# Minibinder variants against a Bradyrhizobium C-type lysozyme inhibitor domain-containing protein

Target sequence: MRNLTAKCLTAAVLFGAGLAGNPGGAVAADMALKASPGAVGSCSELVFTCENGRQYPLCPIAVSIEGEVVTASLHTGRSGGVHVRLVPMGVGYRYAGPGVWVDGFRGNALLNFGKHSQIACTIENY

Starting binder sequence: QNLFNIGPEHQFELMEEVYEEAYGKSGFKEKYKSMDSSSRERFTLEVLIKYAEKQGKDYASQLKLFKMMLKKLEAADQ

This is the structural model for those sequences.
């Protein structure tokens, strides 16, 4: 009896806002960072560790039903985070907000604090 | 985990679209599967670089990122 307790599938909400009406929602490689379902409000799962010796947590705010981080708080300094949003790309991801954006592919990224301030970063265990 | 492990079948579909845009022809999956592990990683990055080059300035950061990743891969092979 394949009683995989199929009821565990009923919690899947199909309103991944950026993808709900898009028939090509998986048309390009790795367009977003993935986060676990419990990552919303957590700043410990997605952390950019960068060549300047600093760490910049990306704290998910909105995550699609497929686990894609749509909006987040990017903690850029001592005083808190900058709200960033996933910008649609053909390949890789961009998370952009006031004065900052990160361009990446899977666990490798370039963090930008303006057009002349770009820092290579990785995400631990991504 | 392997940076360039293209696992699920849907990721091959995504890369096939990228490959077709970059090279004007299909065949990513067959070519990828014919290669050993290190060749697969290099091939994937080369495809991504070609794609980003065709997109122009909007993908300048992605192009830089992919080239950096390829350089790291080549250094690790030495």
């Amino acid at each position: 009896m394949r009683n995989l307790t199929a009821k565990c599938l009923t919690a899947a909400v199909l309103f991944g806002a950026g993808l709900a009406g898009n028939p090509g929602g998986a048309v390009a490689a790795d367009m977003a960072l993935k986060a676990s379902p419990g990552a919303v409000g957590s700043c410990s799962e997605l952390v950019f560790t960068c060549e300047n010796g600093r760490q910049y947590p990306l704290c998910p705010i909105a995550v699609s039903i497929e686990g894609e981080v749509v909006t987040a708080s990017l903690h850029t300094g001592r005083s808190g985070g900058v709200h960033v949003r996933l910008v649609p790309m053909g390949v890789g991801y961009r998370y952009a907000g006031p004065g900052v954006w990160v361009d990446g592919f899977r666990g490798n990224a370039l963090l930008n604090f303006g057009k002349h301030s770009q820092i290579a970063c990785t995400i631990e265990n991504y | 985990q392997n940076l360039f492990n293209i696992g699920p079948e849907h990721q091959f579909e995504l890369m096939e679209e990228v490959y077709e845009e970059a090279y004007g022809k299909s065949g990513f999956k067959e070519k990828y599967k014919s290669m050993d592990s290190s060749s697969r990683e290099r091939f994937t990055l080369e495809v991504l670089i070609k794609y980003a080059e065709k997109q122009g300035k909007d993908y300048a950061s992605q192009l830089k990122l992919f080239k950096m990743m390829l350089k790291k891969l080549e250094a690790a092979d030495q």

All structures and changes in binding described here are computational predictions, and none has been checked by experiment.

1. Glu17Tyr, Ser61Lys and Gln62Asn, made together in the starting binder, are strongly disfavored by the calculation. In helix 4 of the parent sequence, Ser61 sits against target Asp103 and hydrogen-bonds to it, while Gln62 only grazes the target and Glu17 has no lasting contact. Lysine may be too long for the serine's place despite its complementary charge, but the variant cannot be placed reliably. The starting binder remains the parent sequence.

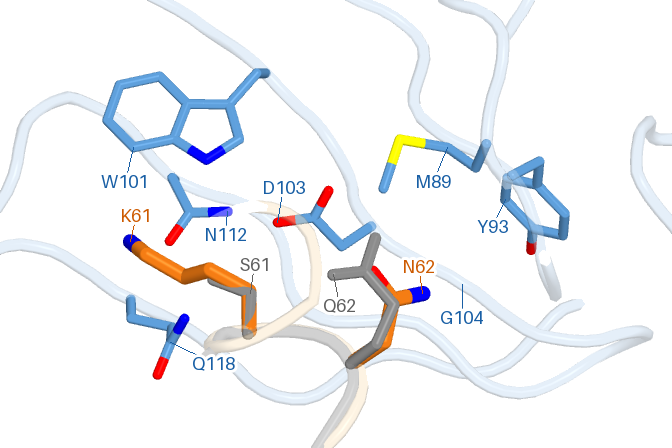
Ser61Lys and Gln62Asn on the parent pose near target Tyr93, Asp103 and Gln118, with old side chains gray, new ones orange and target residues blue. Only one of the repeated predictions is pictured each time, with dashes for its possible hydrogen bonds; the text goes by what most predictions agree on, which may be fewer bonds.

2. Ile6Met, Tyr51Phe and Asp58Gly leave the predicted stability essentially unchanged. The binder shifts, but Phe51 in helix 3 rests on target Val91 as the tyrosine does, suggesting that the ring matters more here than the hydroxyl. Binder positions 6 and 58 have little or no contact either way. The mutations are not kept.

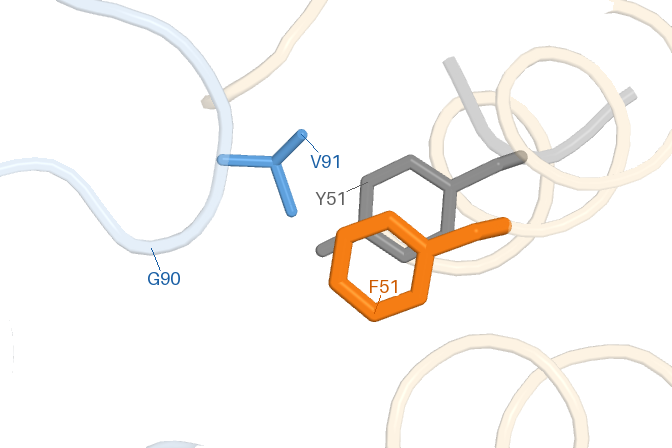
Tyr51Phe beside target Gly90 and Val91.

3. Tyr51Asn, Ser61Asp and Met68Arg are predicted to destabilize the complex and are dropped. No dependable pose emerges, so any explanation rests on the parent sequence. Aspartate would bring a negative charge next to target Asp103, while the other mutations put polar groups where Tyr51 covers target Val91 and Met68 covers target Leu110 and Ala120.

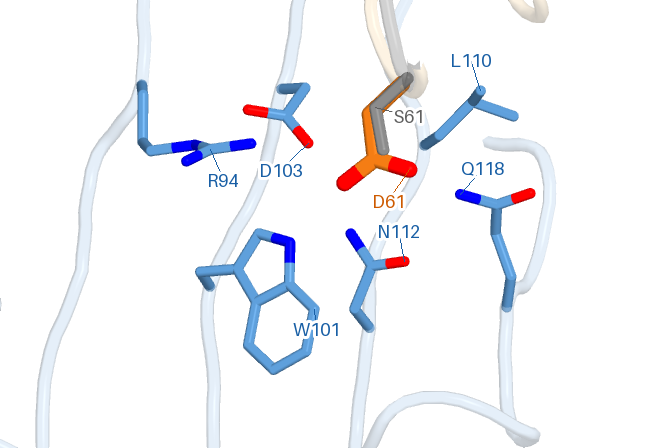
Ser61Asp on the parent pose near target Arg94, Trp101 and Asp103.

4. The variant with Gln1Tyr, Gln11Trp and Leu48Phe is disfavored by the calculation. Of the replaced residues, only Leu48 is firmly engaged, lying against target Val91 and Phe105. A rigid ring may fit differently there, but the variant's placement is uncertain, and the two new aromatic loop residues could equally be responsible.

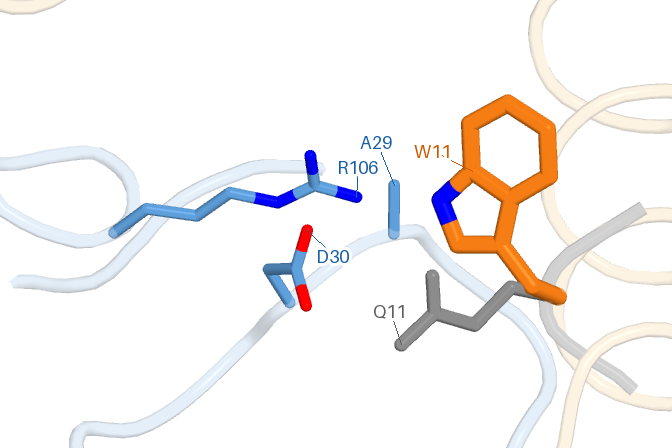
Gln11Trp on the parent pose near target Ala29, Asp30 and Arg106.

5. Combining Glu17Ala, Lys64Gly and Met68Phe is predicted to destabilize the complex. In the parent sequence, Lys64 and Met68 both lean on target Leu110, and Lys64 hydrogen-bonds to target Gln118. Glycine has no side chain for either role and tends to loosen helices, a plausible cost, although there is no trustworthy model of this complex.

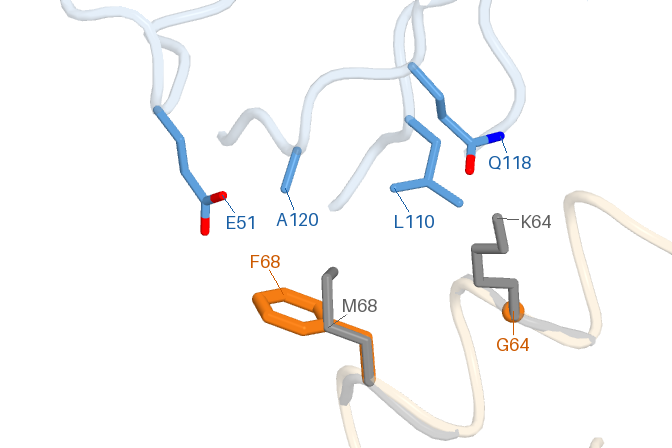
Met68Phe and Lys64Gly on the parent pose near target Leu110, Gln118 and Ala120.

6. With Gln62Ser, Phe66Leu and Met68Lys, the complex is predicted to be greatly destabilized. Binder Phe66 originally meets target Val91 and Phe105, and Met68 covers the nonpolar target residues Leu110 and Ala120. Shrinking one and charging the other probably erodes the hydrophobic face of helix 4, though the new arrangement is unresolved.

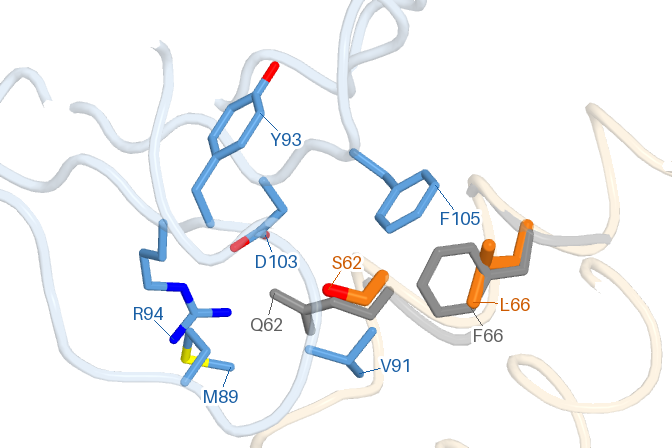
Gln62Ser and Phe66Leu on the parent pose near target Val91, Tyr93 and Phe105.

7. Phe4Glu, Asp58Val and Phe66Glu are heavily disfavored by the calculation. In the parent sequence, Phe4 only brushes target Arg106 and Asp58 has no regular partner. The variant has no reliable pose, but the likeliest problem is Glu66, since burying a carboxylate against target Val91 and Phe105 would strip it of water without supplying a polar partner.

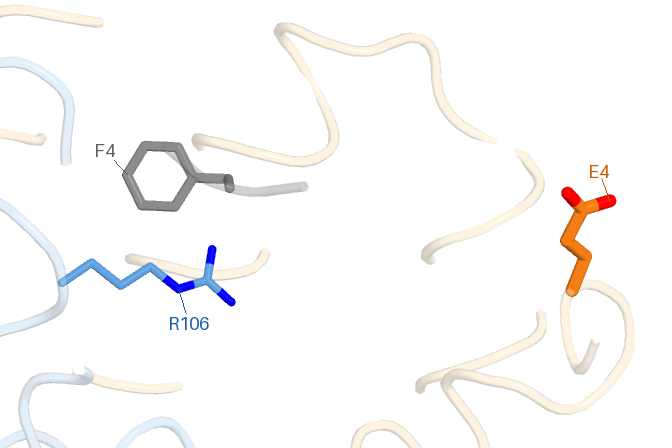
Phe4Glu on the parent pose beside target Arg106.

8. Together, Leu48Val, Tyr51Gly and Ser61Phe are predicted to destabilize the complex. The first two cut back the helix 3 side chains that cover target Val91, and the third removes the hydroxyl that bonds to target Asp103. Any of these could contribute, and the modelled placement is too uncertain to distinguish them. The parent sequence is still the starting binder.

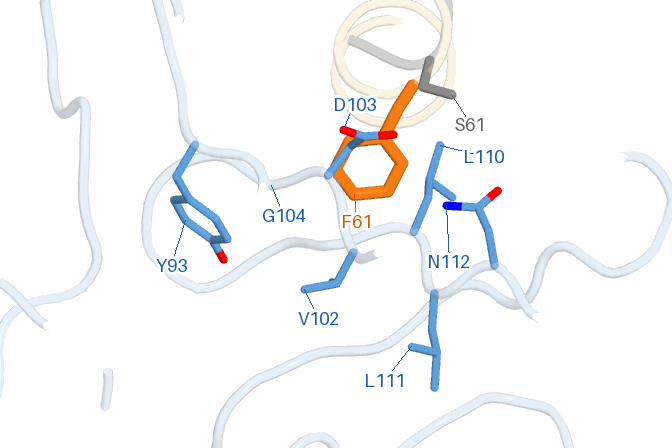
Ser61Phe on the parent pose near target Asp103, Leu110 and Asn112.

9. Pro8Ser, His10Pro and Gln55Lys are strongly favored by the calculation, and this variant becomes the parent sequence. Direct contacts do not explain the gain: none of the old residues holds the target, and of the new ones only Pro10 skims target Val27 and Arg106. The pose shifts, however. Binder Phe4 now lies on target Asn108 and binder Asn5 hydrogen-bonds to target Arg106 and Tyr126, while binder Phe66 leaves target Val91. Because proline restricts the backbone, moving it may reshape the N-terminal loop, but no single mutation can be credited.

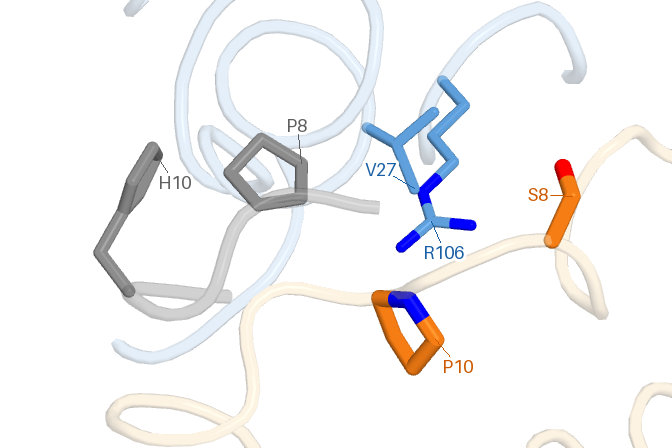
His10Pro and Pro8Ser near target Val27 and Arg106, with the old binder laid onto the new pose.

10. Adding Phe4His, Asp58Tyr and Ser61Lys to the new parent sequence is predicted to destabilize the complex severely. Histidine is more polar than the phenylalanine resting on target Asn108, and lysine again replaces a compact partner of target Asp103. Binder Asp58 has only a glancing contact with target Met89. Without a credible pose for the variant, the cause stays open.

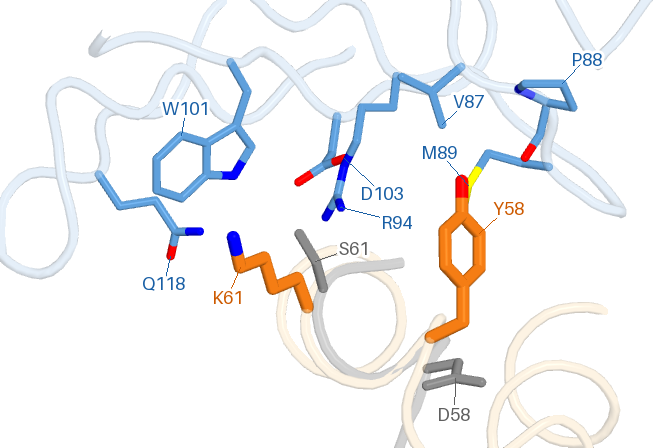
Ser61Lys and Asp58Tyr on the parent pose near target Met89, Arg94 and Asp103.

11. The combination of Ile6Glu, Leu65Gln and Met69Ser is strongly disfavored by the calculation. In the parent sequence, Leu65 nestles among target Gly104, Phe105, Asn108, Ala109 and Leu110, with binder Ile6 on target Phe105 and binder Met69 on target Asn108. Making all three polar probably sacrifices hydrophobic burial on these strands, although the new contacts cannot be assigned with confidence.

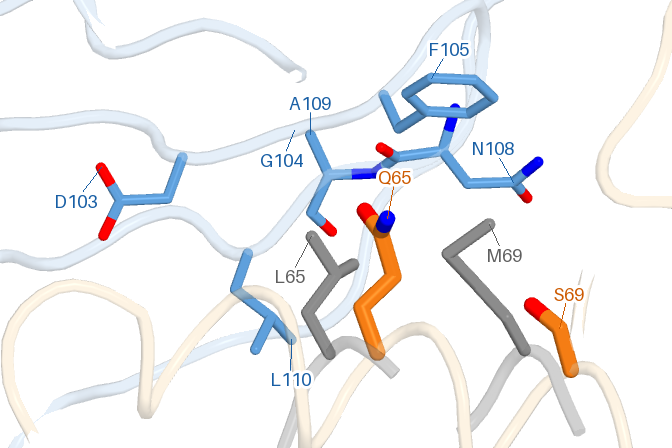
Leu65Gln and Met69Ser near target Gly104, Phe105, Asn108 and Leu110.

12. Phe4Trp, Glu9Phe and Tyr59Trp bring a large predicted destabilization. None of the new rings finds a steady partner. Binder position 4 loses target Asn108, and position 59 loses both its contact with target Met89 and its hydrogen bond to the target Gly90 backbone. In the shifted pose, helix 3 also gives up contacts with target Val91 and Phe105. Gains elsewhere, including a salt bridge from binder Glu17 to target Arg2, apparently do not compensate.

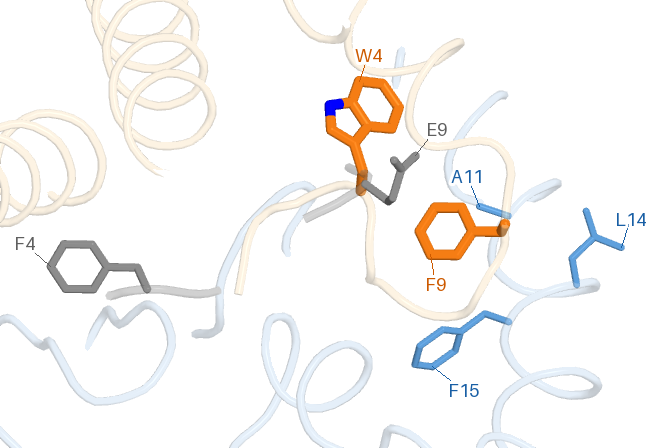
Glu9Phe and Phe4Trp near target Ala11, Leu14 and Phe15, with the old binder laid onto the new pose.

13. A variant carrying Phe4Leu, Ile6Val and Ser61Lys is disfavored by the calculation. Binder Lys61 still touches target Asp103 but lacks the serine's hydrogen bond, so opposite charges alone do not ensure pairing. The smaller residues at binder positions 4 and 6 lose target Asn108 and Phe105, respectively, and a salt bridge between binder Lys72 and target Glu51 also disappears.

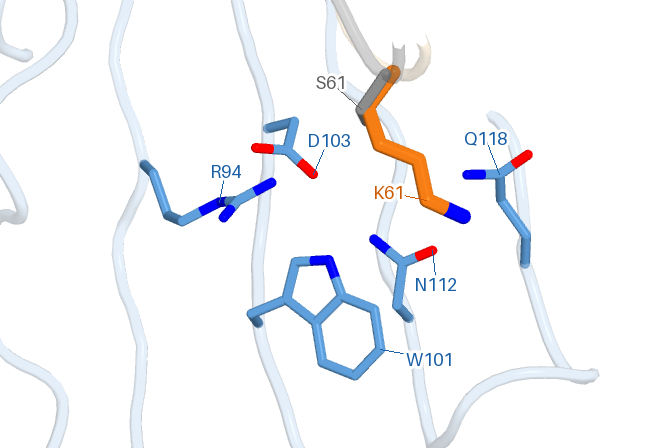
Ser61Lys near target Trp101, Asp103 and Gln118.

14. Ile6Phe, Leu14Lys and Leu65Thr are predicted to destabilize the complex. Binder Thr65 hydrogen-bonds to the target Asp103 backbone but no longer reaches target Phe105, Ala109 or Leu110. Binder position 6 also loses target Phe105, and position 14 trades target Met31 for a hydrogen bond to the target Gly90 backbone. The added polar bonds seem not to repay the lost nonpolar packing.

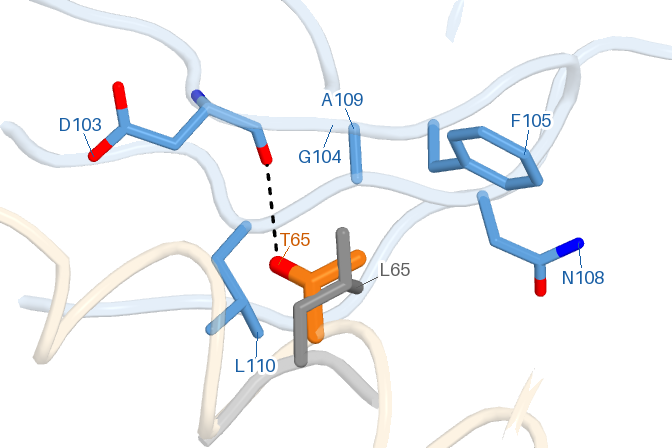
Leu65Thr among target Asp103, Gly104, Phe105, Asn108 and Leu110.

15. Ser8Gly, Gln11Met and Leu14Lys are disfavored by the calculation, leaving variant 9 as the parent sequence. Binder Lys14 again bonds to the target Gly90 backbone, while Gly8 and Met11 make no persistent contact. As the pose moves, binder Phe4 switches from target Asn108 to Phe105, and binder Asn5 loses its bond to target Tyr126. A more flexible loop or the loss of leucine on target Met31 could be the cause.

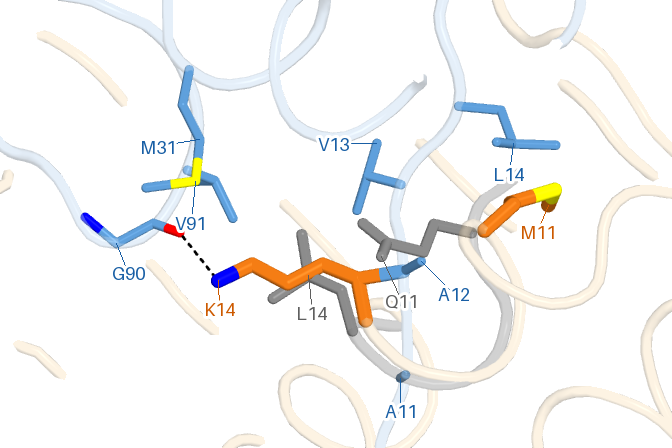
Leu14Lys and Gln11Met near target Met31, Gly90 and Val91, with the old binder laid onto the new pose.

16. Leu48Tyr, Ser61Asn and Gln62Leu are predicted to stabilize the complex and are carried forward. Binder Asn61 keeps the hydrogen bond to target Asp103, adds one to target Gln118 and touches target Leu110, consistent with a short amide that can both donate and accept. Binder position 62 exchanges a bond to the target Tyr93 backbone for packing on target Gly92 and Gly104, whose lack of side chains may leave room for leucine. Binder Tyr48 stays on target Val91 and Phe105. The pose shifts, restoring binder Phe66 to target Val91 at the expense of contacts with target Glu51, Ala120 and Tyr126. The gain belongs to the three mutations jointly.

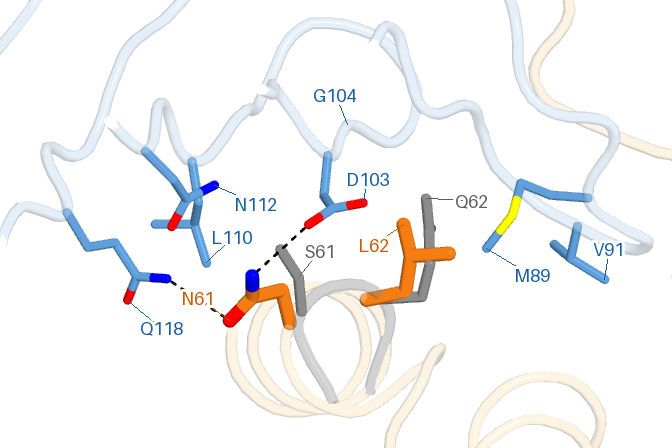
Gln62Leu and Ser61Asn near target Asp103, Gly104 and Gln118, with the old binder laid onto the new pose.

The best design overall is variant 16, which combines Pro8Ser, His10Pro, Leu48Tyr, Gln55Lys, Ser61Asn and Gln62Leu. The calculation strongly favors it over the starting binder.

Final binder sequence: QNLFNIGSEPQFELMEEVYEEAYGKSGFKEKYKSMDSSSRERFTLEVYIKYAEKKGKDYANLLKLFKMMLKKLEAADQ

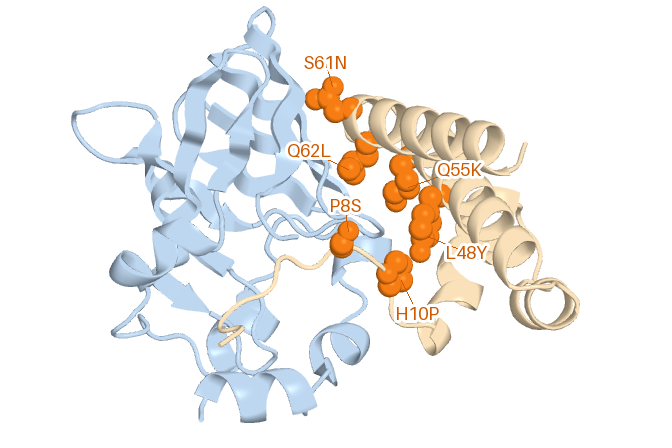
The final complex, with the target pale blue, the binder pale orange and side chains that differ from the start as orange spheres.

The predictions favor a binder that covers target Val91 and Phe105 with large hydrophobic or aromatic side chains, here Tyr48, Tyr51, Phe66 and Met69. Next to these, binder Leu62 and Leu65 fill the space over target Gly104, and binder Tyr59 holds target Met89 and Gly90. The favored polar contacts come from a compact, neutral side chain at binder position 61, facing target Asp103, and from binder Lys64, which joins Asn61 in bonding to target Gln118.

The binder's N-terminal loop also contributes. In the final model, Phe4 lies on target Pro60, Val63 and Val69, binder Ile6 lies on target Tyr93 and Tyr95, and binder Glu9 forms a salt bridge with target Arg106. These partners differ between models, so the loop's placement is less certain than that of the helices.

Because every variant carries several mutations, preferences at single positions remain inferences. The predictions argue against charged or bulky residues at binder position 61, polar replacements for Leu65, smaller or charged ones for Phe66, a charge at position 68 and removal of the ring at position 51.